# Mutating a minibinder against an Aliivibrio lipoprotein

The starting design is a 90-residue helical minibinder set against a largely helical face of a lipoprotein from Aliivibrio.

Target sequence: MNNLTSASFCILLSLTSLNVVASQQPKELTSYLNSVKSTSLQYGTLLQNYADHFSKKCRRNITVKELQSPVVNKLITATFSSQRYGHETVTMVNRITTNHFNCMQLDKPFKALQNDQQLRKQSPSYVKLINMMGDVELNGDSEIN

Starting binder: MKKELSPEFKEKLAEIFESLGGNPEFVKRFKEALSGSGSLEDLAKKLISSSDKPFLPIYRAFFQVVISEFPEYFDDDELLKKIKIFFRLD

Predicted structure:
């Protein structure tokens, strides 16, 4: 039996196992995502895509509590609402939010929407919505956790 | 405290909700609540009183769009505060 072949085989299996863990979803998360999709397939699909992206980038699953957080809900609502502002706006918003995702700073994609100069030129009415959403949060009217 | 909902404004609210998607039963539920509402506060109360937690994200998206596109309906600070609390818009 060739020992070099055996060692190489074990290393490859270990790498494969790590990738499989990143793709598994807890039953509670899957159940929640399915319930949101039953109310709105489009909103639920955005939320599913966010959860999948989080798992891939952060090497852990997002919890239902985190998915329900104000920072995530604000971002998903902003992305979902973009469809009222035309196809080009949707395309730009998806690109910006994906490119600015950060595991340690979950508010970074929303801030990127606020600051993008091309988005402001292309869709000034959408940027007005984004700024209004930011102002509500920053006013500190959070009396409920 | 209360700003009345014209039939024309109700049509705009229904269009916004439909554009956000949803299965037909939830769209029907929304339209029934809307038709029986005289104000945005009445509508918000009906929606939150009948809601399960999975419905809340869609109502949240709806009100954030409405606040942005029709800010004149939210001149009453008390109304805006109630909607923020009901739907966790902060």
């Amino acid at each position: 039996m060739n020992n070099l072949t055996s060692a190489s085989f074990c290393i490859l299996l270990s790498l494969t196992s790590l990738n499989v863990v990143a793709s598994q979803q807890p039953k509670e998360l899957t159940s929640y995502l399915n319930s949101v999709k039953s109310t709105s397939l489009q909103y639920g699909t955005l939320l599913q895509n966010y959860a999948d992206h989080f798992s891939k980038k952060c090497r852990r699953n997002i919890t239902v509590k985190e998915l329900q957080s104000p920072v995530v809900n604000k971002l998903i609502t902003a992305t979902f609402s973009s469809q009222r502002y035309g196809h080009e706006t949707v395309t730009m918003v998806n690109r910006i939010t994906t490119n600015h995702f950060n595991c340690m700073q979950l508010d970074k994609p929303f801030k990127a929407l606020q600051n993008d100069q091309q988005l402001r030129k292309q869709s000034p009415s959408y940027v007005k919505l984004i700024n209004m959403m930011g102002d509500v949060e920053l006013n500190g009217d959070s009396e409920i956790n | 405290m209360k700003k009345e909902l014209s039939p024309e404004f109700k049509e705009k609210l229904a269009e916004i909700f439909e554009s956000l998607g949803g299965n037909p039963e939830f769209v029907k539920r929304f339209k029934e609540a809307l038709s029986g509402s005289g104000s945005l506060e009445d509508l918000a109360k009906k929606l939150i009183s009948s809601s399960d937690k999975p419905f809340l994200p869609i109502y949240r998206a709806f009100f954030q769009v409405v606040i942005s596109e029709f800010p004149e309906y939210f001149d009453d600070d008390e109304l805006l505060k109630k909607i923020k609390i009901f739907f966790r818009l902060d």

The binder's fourth helix runs across the site, touching target Thr39, Ser40, Tyr43, Asn73, Phe80, Leu129 and Met133, and its Glu69 forms a salt bridge with target Arg84. The first helix and following loop hydrogen-bond to target Ser38, Thr39, Ser40 and Arg84, while binder Lys84 rests on target Val136.

All structures and binding effects here are computed, and none is measured. Each mutant alters the binder, starting from the best design so far.

## Mutant 1: p.Pro54Gly

Binder Pro54, in the loop before helix 4, only grazes target Ser35 and Thr39. The predicted affinity with glycine is a large improvement over the starting design, and the mutation is kept.

The Gly54 backbone hydrogen-bonds to target Thr39 and the binder shifts, adding bonds from its Gly21 and Asn23 to target Ser40 and Lys37, respectively. Glycine has the flexibility and amide hydrogen that proline lacks, which probably lets the loop settle.

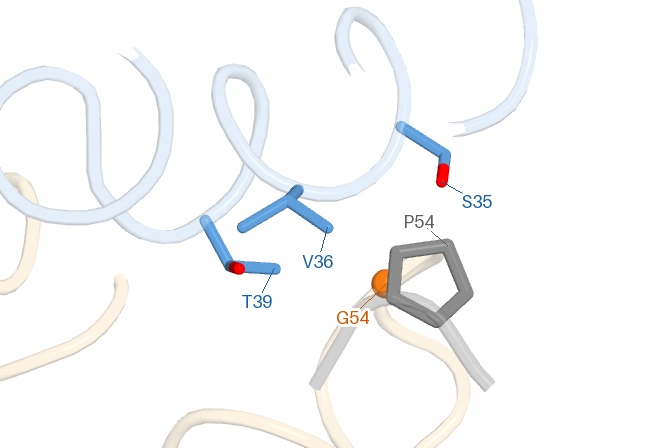
The p.Pro54Gly site, with the old residue gray, the new one orange, and target Ser35, Val36 and Thr39 blue. Each close-up shows one of several predicted models, with close polar atoms joined by dashes; the text goes by what most predictions agree on, which may be fewer bonds.

## Mutant 2: p.Ala61Ser

Binder Ala61, in helix 4, lies against target Thr77. Next to the best design so far, the serine mutant is predicted to bind better, and it is carried forward.

Ser61 touches and hydrogen-bonds to both target Tyr43 and Thr77. Its hydroxyl seems to suit these hydroxyl-bearing neighbours while adding little bulk.

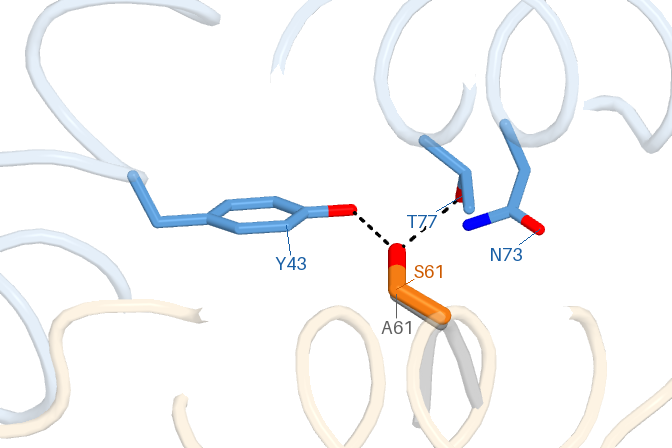
The p.Ala61Ser site with target Tyr43, Asn73 and Thr77.

## Mutant 3: p.Arg88Met

Arg88, in the binder's tail, scarcely reaches target Pro70. After p.Arg88Met, the binder is expected to show a large loss in affinity, so arginine stays.

Methionine makes the same marginal contact. A positive charge is gone, but the contacts do not explain the result.

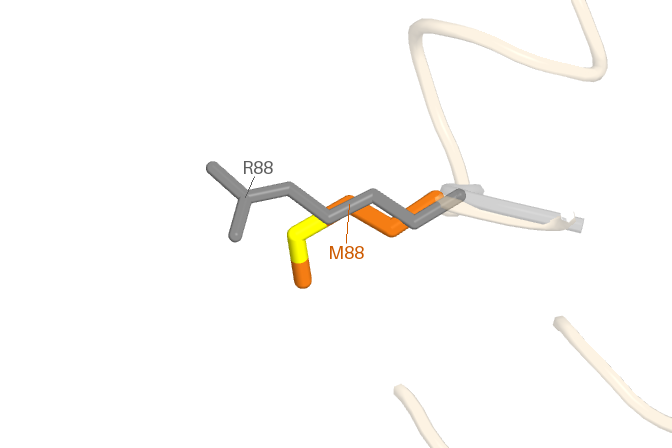
The p.Arg88Met site, with no target residue near enough to draw.

## Mutant 4: p.Phe55Tyr, p.Ser61Asn, p.Ser68Asn

Along binder helix 4, Phe55 touches target Thr39, Ser61 bonds to target Tyr43 and Thr77, and Ser68 meets target Met132 and bonds to the Met133 backbone. Together, the mutations sharply lower predicted affinity and are dropped.

The mutant cannot be placed reliably on the target. Asparagine may crowd the space that binder Ser61 fits, but no single mutation can be blamed.

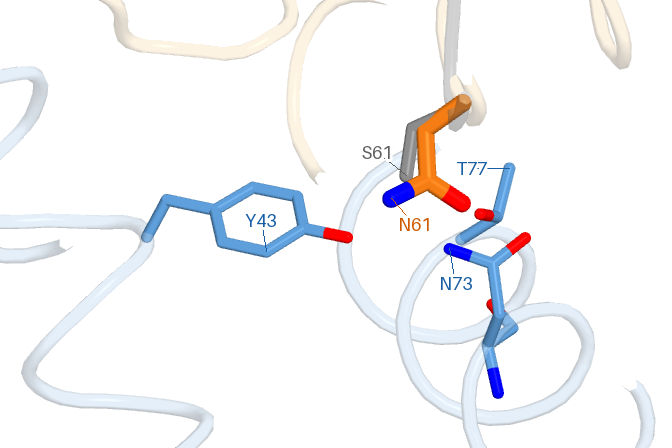
The p.Ser61Asn site, laid onto the earlier design's pose, with target Tyr43, Asn73 and Thr77.

## Mutant 5: p.Leu20Ser

Binder Leu20, in helix 1, hydrogen-bonds through its backbone to target Ser40. For predicted binding, p.Leu20Ser is strongly detrimental, and leucine remains.

That bond survives, but binder Pro57 and Ser61 lose their bonds to target Tyr43, and binder Asp90 loses a salt bridge to target Lys74. Leucine's nonpolar bulk near target Phe80 may brace the wider interface.

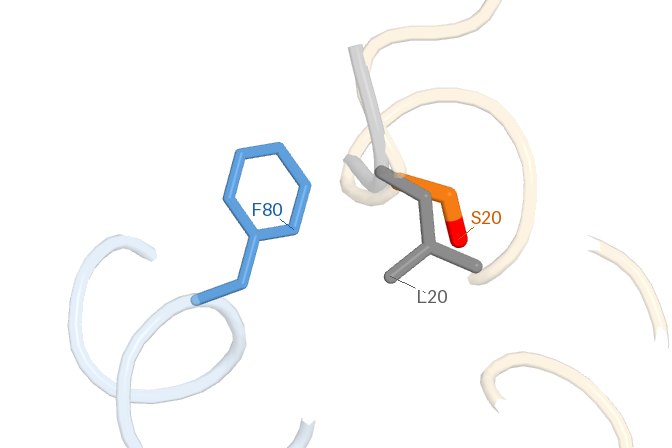
The p.Leu20Ser site with target Phe80.

## Mutant 6: p.Phe26Met, p.Phe55Gln

Binder Phe26, in helix 2, and Phe55, in helix 4, both lean on target Thr39. The computed affinity conferred by this pair exceeds that of the best design so far, and both are kept.

Met26 retains the contact, while Gln55 nearly lets go. Flexible side chains may fit around the threonine more easily than two rings, although their separate contributions are unknown.

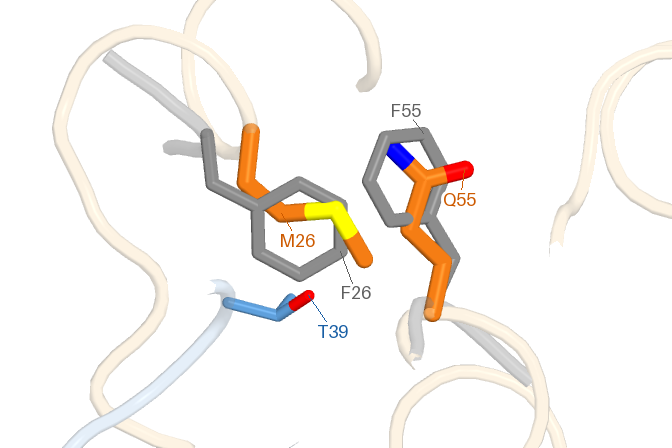
The p.Phe26Met and p.Phe55Gln sites with target Thr39.

## Mutant 7: p.Leu89Phe

Leu89, in the binder's tail, brushes target Pro70 and Asn73. The affinity prediction for phenylalanine is a steep decline, and the mutation is discarded.

Phe89 rests on target Leu138. Binder Gln64 gains contacts, but Pro57 trades packing against target Tyr43 for Val36, and binder Ser68 loses its bond to target Met133. Accommodating the ring may disturb how helix 4 sits.

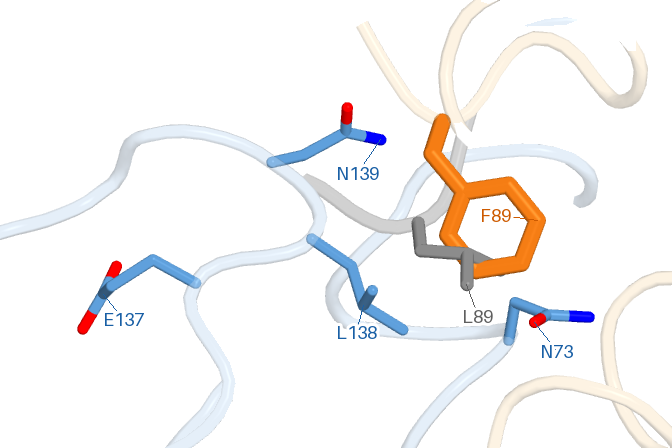
The p.Leu89Phe site with target Asn73, Glu137, Leu138 and Asn139.

## Mutant 8: p.Leu20Met, p.Gln55Arg, p.Ser68Pro

Binder Leu20 bonds to target Ser40 and touches Phe80, binder Gln55 skims target Thr39, and binder Ser68 lies against target Met132 and Met133, bonding to the latter's backbone. The mutant is predicted to bind about as well as the best design so far, which stays in place.

Met20 makes only faint contact, Arg55 settles against target Thr39, and Pro68 meets target Leu129 and Met132. Binder Ser61 gains a bond to target Asn73 as binder Pro57 loses one to target Tyr43. Gains and losses may cancel.

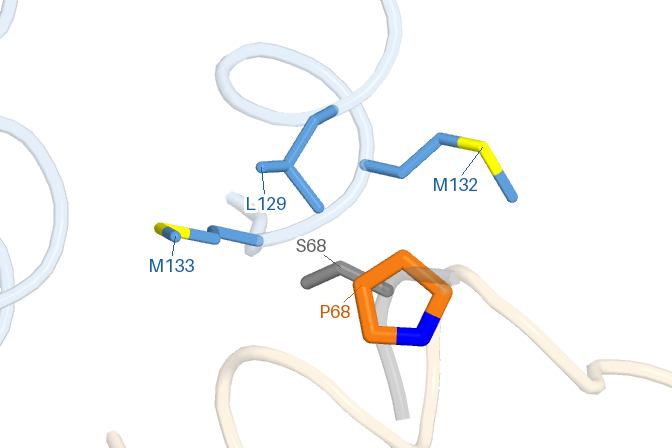
The p.Ser68Pro site with target Leu129, Met132 and Met133.

## Mutant 9: p.Lys84Trp

Binder Lys84, in helix 6, lies along target Val136 and hydrogen-bonds to its backbone. With tryptophan, the binder shows a large predicted loss in affinity, so lysine stays.

Trp84 touches target Val136 and Glu137 without that bond, and binder Leu20, Gly54 and Pro57 lose their backbone bonds to the target. The bulky ring probably unsettles distant parts of the interface.

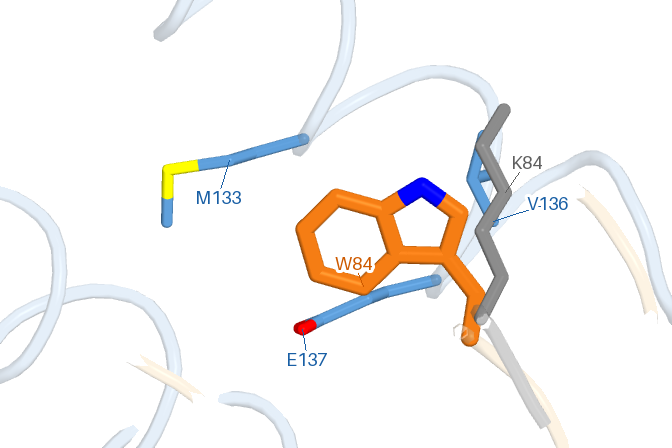
The p.Lys84Trp site, with the old binder laid onto the new pose, beside target Met133, Val136 and Glu137.

## Mutant 10: p.Asn23Leu, p.Gly54Ser

In the binder's loops, Asn23 bonds to the backbones of target Ser38 and Thr39, and Gly54 also bonds to that threonine. These mutations greatly lower modelled affinity, and neither is kept.

Leu23 preserves the backbone pairing with target Thr39 but loses the Ser38 bond. Binder Ser54 touches target Ser35 and bonds to Thr39, while helix 4 sheds some contacts. Losing either asparagine's amide or glycine's freedom could be responsible.

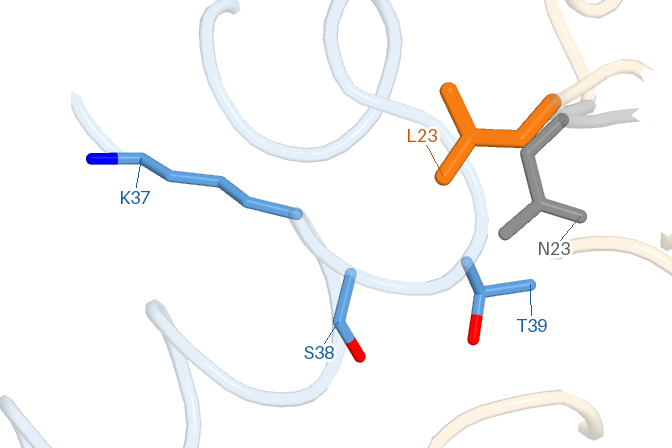
The p.Asn23Leu site with target Lys37, Ser38 and Thr39.

## Mutant 11: p.Lys53Asn, p.Arg60Asp

Binder loop residue Lys53 rests on target Tyr32. Arg60, in binder helix 4, bonds to the target Gln68 backbone and touches Asn73. The pair is highly detrimental to predicted binding and is dropped.

Both new residues hardly reach the target. Aspartate is short and cannot donate arginine's hydrogen bond, a plausible cause that this double mutant does not isolate.

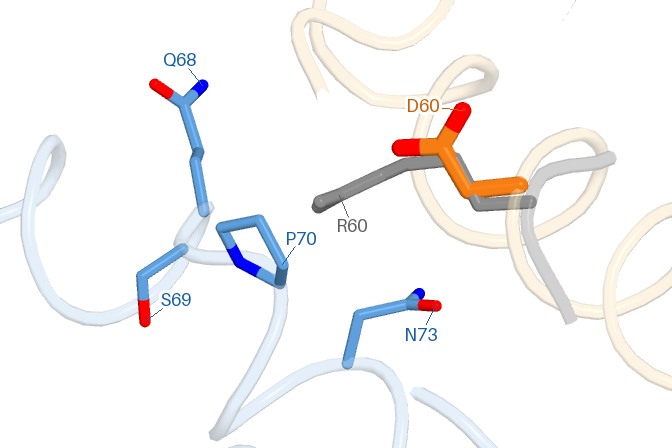
The p.Arg60Asp site with target Gln68, Ser69, Pro70 and Asn73.

## Mutant 12: p.Ser19Tyr, p.Lys84Ile, p.Asp90Gln

Binder Ser19, in helix 1, touches target Arg84, and binder Lys84 bonds to target Val136. The binder's terminal Asp90 grazes target Pro70 and the region around Glu137. The mutant's expected affinity trails that of the best design so far, so it is set aside.

Tyr19 meets target Phe80 and Arg84, bonding to the latter's backbone, and binder Gln90 stays peripheral. Binder Ile84 touches target Val136 and Leu138 without lysine's bond, a loss that may outweigh the tyrosine's new contacts.

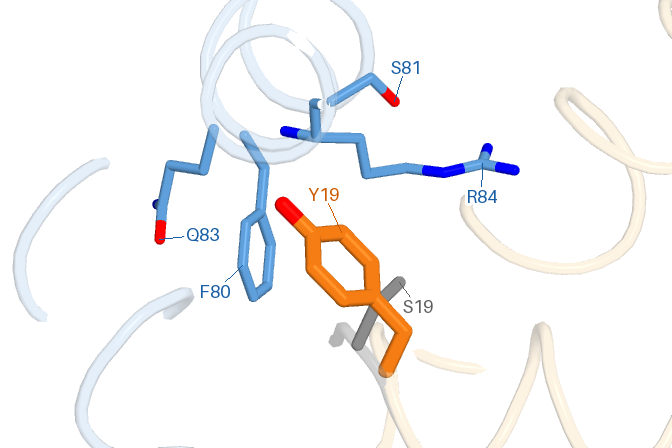
The p.Ser19Tyr site with target Phe80, Ser81, Gln83 and Arg84.

## Mutant 13: p.Ser68His

Binder Ser68 sits against target Met132 and Met133, bonding to the latter's backbone. The affinity prediction for histidine is a large decline, and serine is retained.

His68 contacts target Leu129 and Met132, while some contacts with target Tyr43 and Arg84 disappear. Proline also gives up the Met133 bond in a mutant predicted to be neutral, so histidine's bulk seems the likelier cause.

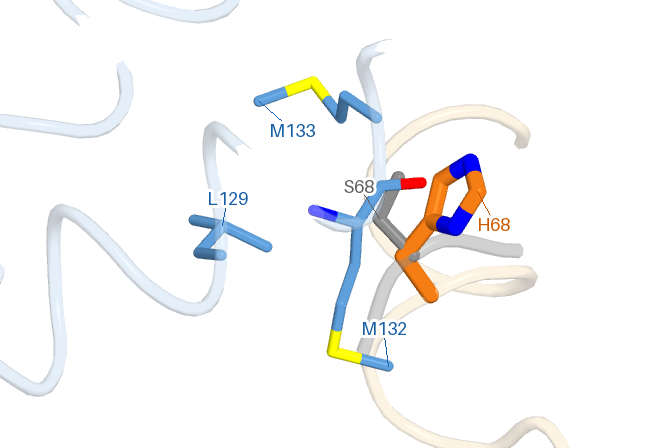
The p.Ser68His site with target Leu129, Met132 and Met133.

## Mutant 14: p.Lys2Ser, p.Gly22Pro, p.Lys53Asp

Among these binder loop residues, Lys2 has no lasting target contact, Gly22 skims target Thr39 and Ser40, and Lys53 leans on target Tyr32. This mutant is predicted to bind better than the best design so far, and all three mutations are kept.

Ser2 and Pro22 add no contacts, and Asp53 only brushes target Tyr32 and Ser35, so contacts leave the gain unexplained. A stiffer loop or the altered charge might contribute.

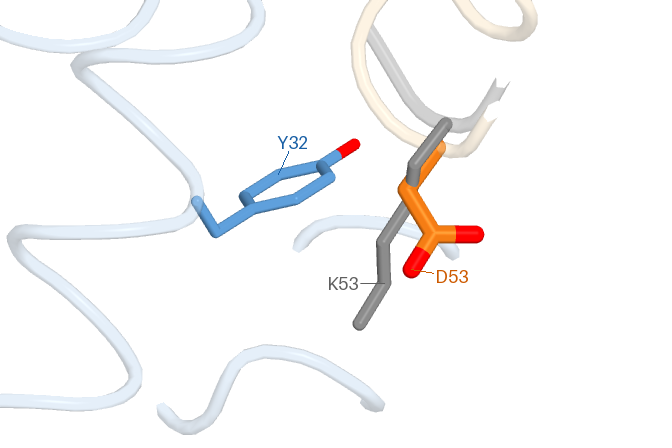
The p.Lys53Asp site with target Tyr32.

## Mutant 15: p.Lys84Phe

Binder Lys84 still touches target Val136 and bonds to its backbone. After p.Lys84Phe, the binder is expected to lose affinity, so lysine remains.

Phe84 lies against target Leu138 instead. Tryptophan, isoleucine and phenylalanine all forfeit the Val136 bond, suggesting that nonpolar contact cannot replace it.

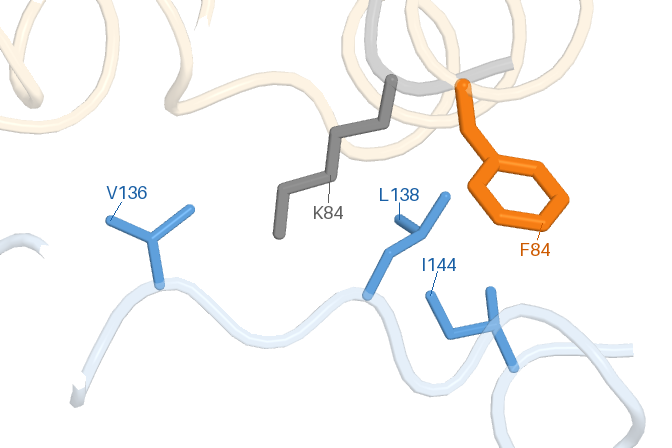
The p.Lys84Phe site with target Val136, Leu138 and Ile144.

## Mutant 16: p.Gly21Glu

Binder Gly21, just after helix 1, hydrogen-bonds through its backbone to target Ser40. Glutamate here sharply lowers computed affinity and is not kept.

The binder adopts a different pose, with that bond gone and Glu21 just reaching target Thr77 and Phe80. The original turn probably needs glycine's small size or backbone flexibility.

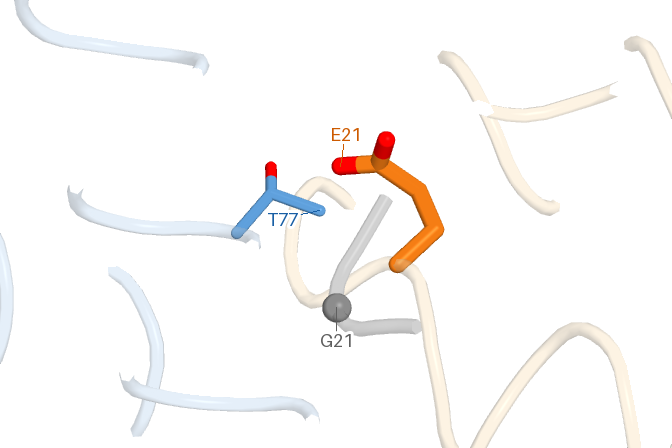
The p.Gly21Glu site, with the old binder laid onto the new pose, beside target Thr77.

## The final design and what the target wants

The best design overall is mutant 14, carrying p.Lys2Ser, p.Gly22Pro, p.Phe26Met, p.Lys53Asp, p.Pro54Gly, p.Phe55Gln and p.Ala61Ser. Its interface is modelled with confidence, and its predicted binding is far better than the starting design's.

Final binder: MSKELSPEFKEKLAEIFESLGPNPEMVKRFKEALSGSGSLEDLAKKLISSSDDGQLPIYRSFFQVVISEFPEYFDDDELLKKIKIFFRLD

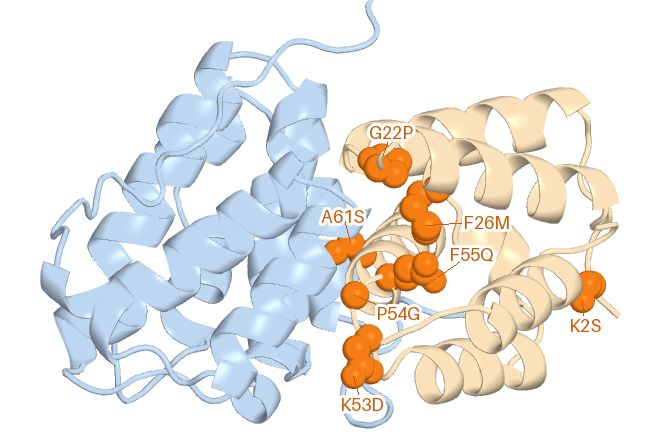
The final complex, with the target pale blue, the binder pale orange, and side chains that differ from the start as orange spheres.

The predictions favor a binder that hydrogen-bonds closely to target Ser38, Thr39 and Ser40, using glycines at binder positions 21 and 54 and probably Asn23. Nearby, they favor nonpolar bulk at binder position 20, and Met26 with Gln55 over two phenylalanines.

Along binder helix 4, they favor a small hydroxyl at 61 facing target Tyr43 and Thr77, and probably a long hydrogen-bond donor at 60 and a compact residue at 68. Binder Pro57 also bonds to target Tyr43, a link that many poorer mutants lose, and binder Glu69 keeps its salt bridge to target Arg84. At binder position 84, lysine is preferred, apparently for its bond to the target Val136 backbone.

The predictions argue against rings at binder positions 68, 84 and 89, serine at 20, glutamate at 21 and, for unclear reasons, methionine at 88. Added packing at the edge of this site repeatedly comes with lost hydrogen bonds and weaker predicted binding.